The target was thiamine pyrophosphokinase (UniProt P30636).

Target sequence: MSKKLKPFEILEDSCASVCIWLNGEPTAISNRAENLWNKAKYRVATDGAVNEILKRKSFVEWPHIICGDFDSINKQIDTKNAKVVHLPDQDYTDLSKSVQWCLEQKTLTSWEFENIVVLGGLNGRFDHTMSTLSSLIRFVDSQTPVIVLDSRNLVLAVPTGDSNLDVNLEMTTKMCGIIPIVQKETIVSSIGLKYEMENLALEFGKLISTSNEVTTSQVFLKSSSSLIFSIELENWVYKLDSL

Starting nanobody, numbered sequentially along the chain: EVQLVESGGGLVQPGRSLTLSCAASGFTFSDYYYGWYRQAPGKQRELVAAIYERGREMIDSVRGRFTISRDNAKNSIYLQMNSLRPEDTALYYCARYTSSISVAEGFDYWGQGTQVTVSS

Every structure and binding effect described here was predicted by computation, not measured.

## Variant 1: Y52→W, I59→Q

Both mutations fell in the binder's CDR2, where Y52 rested against target L200 and L207, and I59 against target K194. Given this pair, the expected binding was greatly diminished relative to the start.

The variant had no reliable docked position. Tryptophan may have been too bulky beside the leucines, or glutamine too polar at 59, but the effects could not be separated. The starting design was kept.

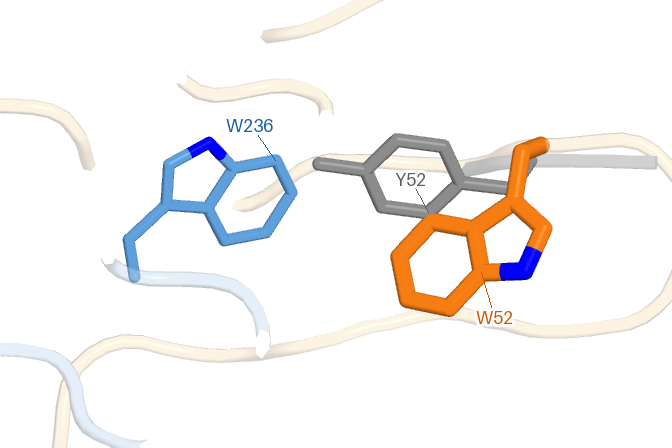
Y52→W with the old binder laid onto the new pose, showing the old side chain in gray, the new one in orange and target W236 in blue. Each close-up shows one of several predicted models, with close polar atoms joined by dashes; the description keeps to bonds found in a majority of the models.

## Variant 2: R56→Q, I101→M

R56 in CDR2 shared a backbone hydrogen bond with target E198, while I101 in CDR3 only grazed target L207 and I208. Compared with the start, these mutations were predicted to reduce affinity sharply.

No dependable complex emerged. Losing a positive charge near an acidic residue might have contributed, although the methionine could also have been responsible. Neither mutation was retained.

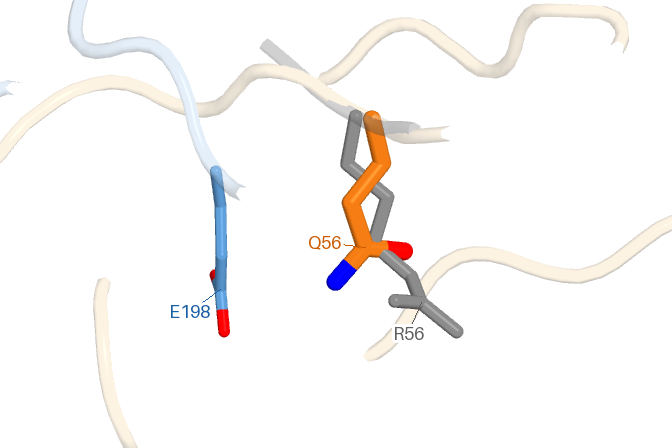
R56→Q beside target E198.

## Variant 3: I101→Y

Tyrosine replaced the CDR3 isoleucine that brushed target L207 and I208. With it introduced, predicted binding stayed about the same.

Y101 made only marginal contact with target K206 and L207. Elsewhere, binder R63 and S102 gained hydrogen bonds to the target backbone and R56 settled against target E198, while binder M58, I59 and D60 lost packing. These shifts may have cancelled out, and the start remained the best design so far.

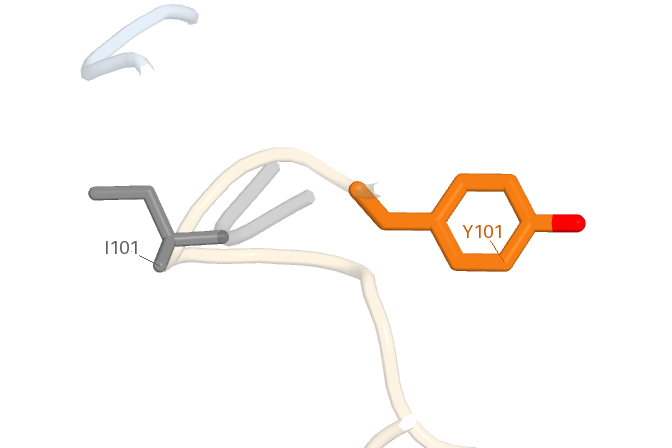
I101→Y with the old binder laid onto the new pose and no target residue near enough to draw.

## Variant 4: R56→K, I59→V

In CDR2, R56 bonded to the backbone of target E198, and I59 lay against target K194. What these mutations did was raise predicted affinity slightly.

K56 kept both the backbone bond and the positive charge, while the shorter V59 only skimmed target K194 and Y195. The contacts did not explain the small gain. Both mutations were carried forward in the new best design so far.

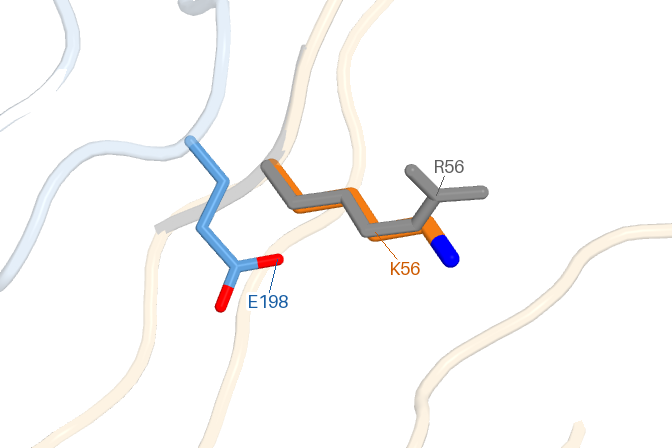
R56→K beside target E198.

## Variant 5: Y52→A, V59→I

This variant removed the binder ring that covered target L200 and L207, and restored isoleucine where V59 skimmed target K194 and Y195. The prediction for the pair: binding far down against the best design so far.

The binder could not be placed with confidence. Since isoleucine at 59 had allowed docking in the start, loss of the ring's hydrophobic contact seemed the likelier cause, though it was not tested alone. Both mutations were dropped.

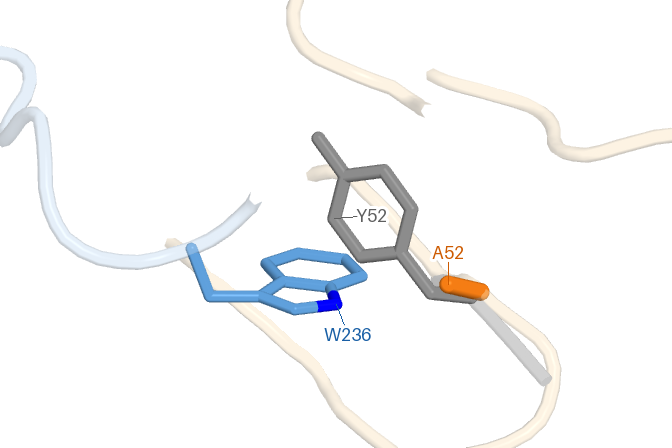
Y52→A and target W236, with the old binder laid onto the new pose.

## Variant 6: M58→W

M58 in CDR2 paired its backbone with target E196 and leaned on target E198. Given tryptophan here, binding was expected to be diminished.

There was no trustworthy pose to inspect. A large, rigid, mostly nonpolar ring plausibly fitted poorly beside these glutamates, where flexible methionine could adapt. The mutation was set aside.

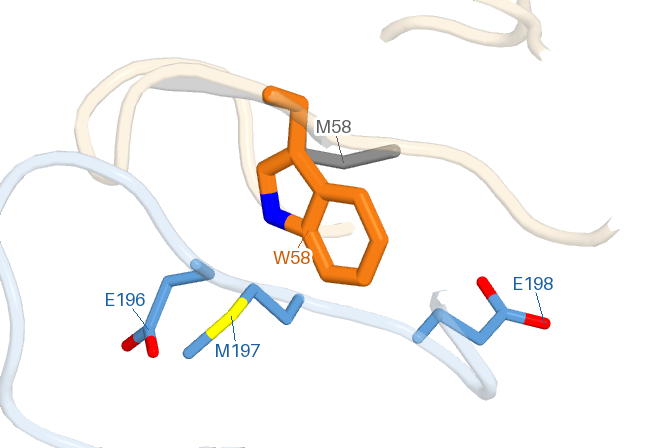
M58→W with target E196, M197 and E198.

## Variant 7: Y52→W, V59→I

Binder Y52 sat against target L200 and L207, and V59 lightly touched target K194 and Y195. Enlarging both was predicted to reduce affinity severely compared with the best design so far.

Docking was again uncertain. Tryptophan at 52 had now fared badly alongside different residues at 59, suggesting that the leucine patch needed a particular shape as well as an aromatic surface. Neither mutation was kept.

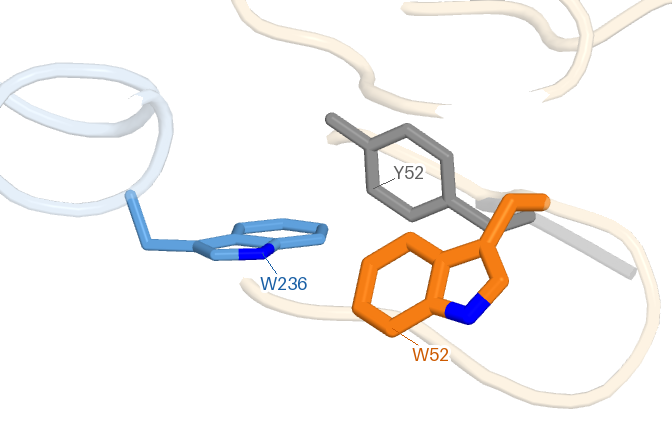
Y52→W and target W236, with the old binder superimposed on the new pose.

## Variant 8: V59→Y

V59 in CDR2 made only glancing contact with target K194 and Y195. When tyrosine was introduced, modelled binding weakened.

Y59 nevertheless pressed against both residues. Binder D60 also gained contact with target L193, and binder S100 gained packing and a backbone bond with target K206. The added contacts did not account for the loss, a reminder that a fuller interface need not be a more favorable one. Valine stayed.

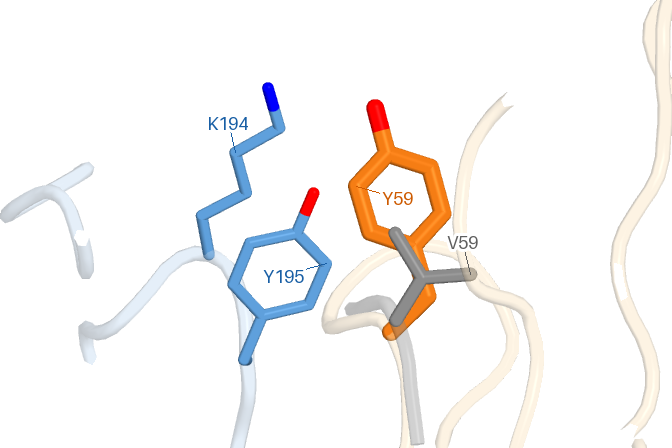
V59→Y with target K194 and Y195.

## Variant 9: M58→H

Histidine replaced the CDR2 methionine that bonded through its backbone to target E196 and rested on target E198. Its effect on this binder was a large rise in predicted affinity.

H58 preserved the backbone bond, lay against both glutamates and added hydrogen bonds to each. Binder K56 also gained packing with target E198, while binder R63 lost contact with target I191. A compact ring able to donate hydrogen bonds probably suited this acidic strand better than methionine or bulky tryptophan. This became the best design so far.

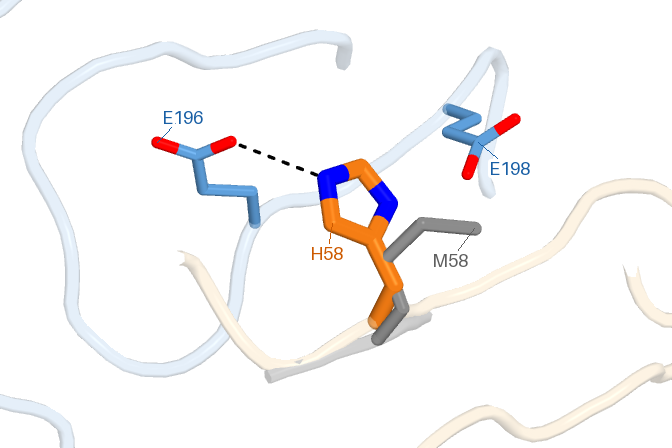
M58→H with target E196 and E198.

## Variant 10: G55→W, K56→R, V103→L

In CDR2, G55 grazed target E198, N199 and L200, and K56 held E198 through packing and a backbone bond. V103 in CDR3 rested on target Y195. The computed result for the three mutations: binding steeply down against the best design so far.

No convincing pose was found. Tryptophan may have crowded a turn that relied on glycine's small size and flexibility, but the other mutations could not be excluded as causes. All were discarded.

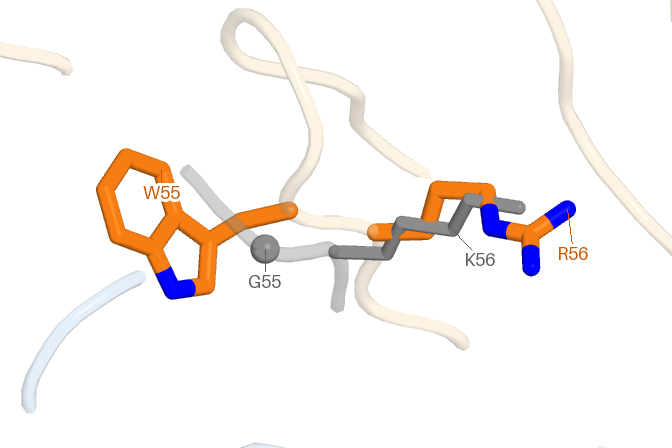
K56→R and G55→W with the old binder laid onto the new pose and no target residue close enough to draw.

## Variant 11: G55→M, S100→N, V103→L

Binder G55 lay at the edge of target E198, N199 and L200. In CDR3, S100 brushed target K206 and L207, and V103 contacted target Y195. Given these mutations, expected binding was much diminished.

The complex again could not be modelled reliably. Like the preceding variant, this one replaced G55 and put leucine at 103, so crowding at either site was plausible. Nothing was carried forward.

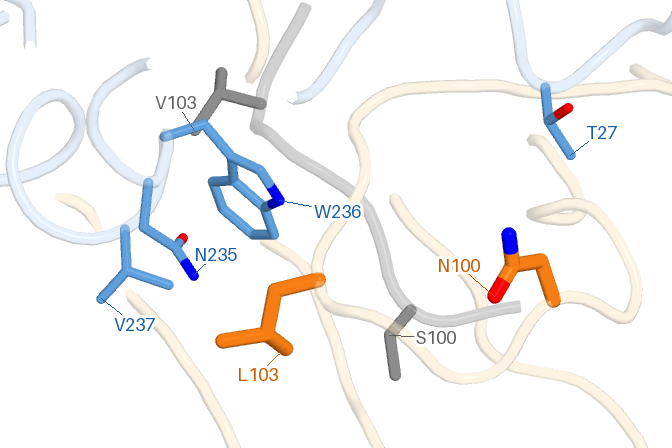
V103→L and S100→N with target T27, N235, W236 and V237, the old binder laid onto the new pose.

## Variant 12: H58→K, S100→R

Binder H58 lay against and hydrogen-bonded to target E196 and E198, whereas S100 scarcely reached target K206 and L207. Compared with the best design so far, the pair was predicted to reduce affinity.

K58 kept the backbone bond to E196 and formed a salt bridge with E198, but lost histidine's side-chain contacts with E196. R100 found no stable partner, and binder E46 gained a salt bridge to target K194. Positive charge alone may have been a poor substitute for histidine's fit, though arginine near target K206 could also have been unfavorable. Both mutations were dropped.

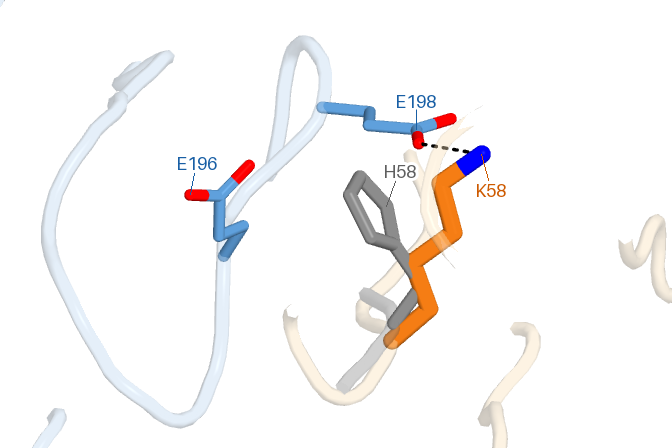
H58→K with target E196 and E198.

## Variant 13: R54→K, E57→L, S100→G

In CDR2, R54 formed a salt bridge with target E185 and a backbone bond with target A201, while E57 lay on target Y195. S100 in CDR3 skimmed target K206 and L207. With all three mutations introduced, predicted binding improved.

K54 kept arginine's interactions and added packing against E185, L57 stayed on Y195, and G100 just reached K206. Binder R63 gained contact with target E196 and binder S102 a hydrogen bond to target T210. In exchange, H58 lost packing with target E198, and D60 its bond to target T215.

Leucine may have suited the aromatic ring better while removing a negative charge near an acidic strand, and glycine may have let CDR3 settle. No single mutation could be credited, and all three entered the best design so far.

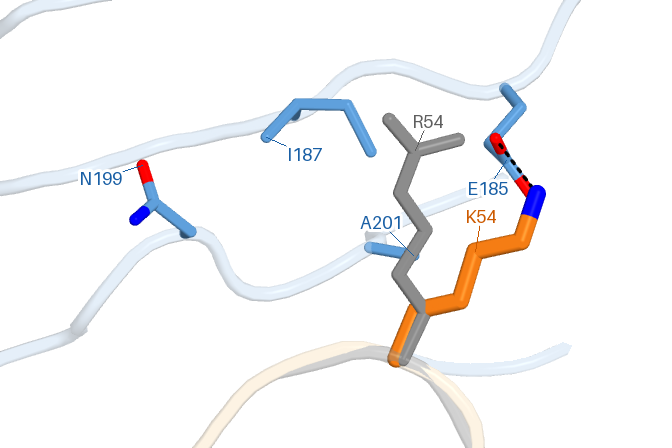
R54→K with target E185, I187, N199 and A201.

## Variant 14: I101→Y, E105→S

In CDR3, I101 now shared a backbone bond with target K206, and E105 lightly touched target S211. Together, the mutations left predicted affinity essentially unchanged.

Y101 made its backbone bond with target I208 instead, S105 had no lasting contact, and binder V59 gained packing against target K194. Exchanging one backbone bond for another probably offered little advantage, and the pair was not adopted.

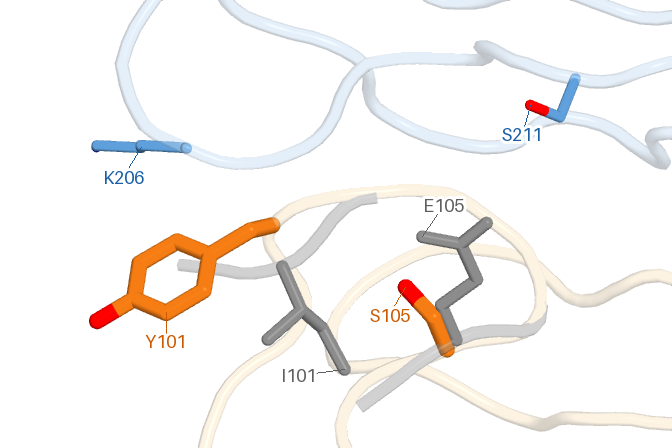
I101→Y and E105→S with target K206 and S211.

## The best design and what the target favored

Variant 13 was the best overall, with predicted binding far better than the start. It carried R54→K, R56→K, E57→L, M58→H, I59→V and S100→G.

Final sequence: EVQLVESGGGLVQPGRSLTLSCAASGFTFSDYYYGWYRQAPGKQRELVAAIYEKGKLHVDSVRGRFTISRDNAKNSIYLQMNSLRPEDTALYYCARYTSGISVAEGFDYWGQGTQVTVSS

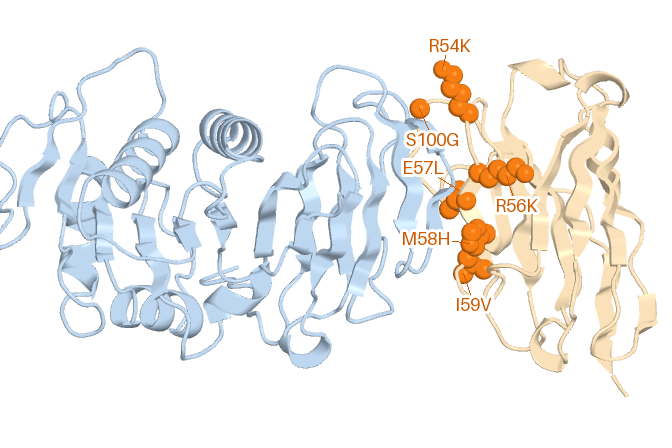
The whole final complex, with the target in pale blue, the binder in pale orange and side chains that differ from the start as orange spheres.

The predictions favored a binder that paired its backbone with the target from K194 to A201, using K54, K56 and H58 in CDR2 and framework D60. Basic or hydrogen-bonding side chains suited the nearby target glutamates: K54 met E185, K56 met E198, and framework R63 formed a salt bridge with E196. Histidine at 58 was the clearest single preference, although its side-chain hydrogen bonds were not evident in the final model.

Hydrophobic contacts flanked this pairing, with binder L47, L57 and A104 around target Y195, and binder Y52 on target L200 and L207. CDR3 residues I101, S102 and V103 hydrogen-bonded to the target loop from K206 to T210, against which V103 also lay. Position 101 tolerated either isoleucine or tyrosine.

The predictions argued against tryptophan at 58 and tyrosine at 59, each tested alone. On the less direct evidence of combined mutations, they favored keeping tyrosine at 52, leucine at 57, glycine at 55, a small residue at 100, and valine at 59 and 103.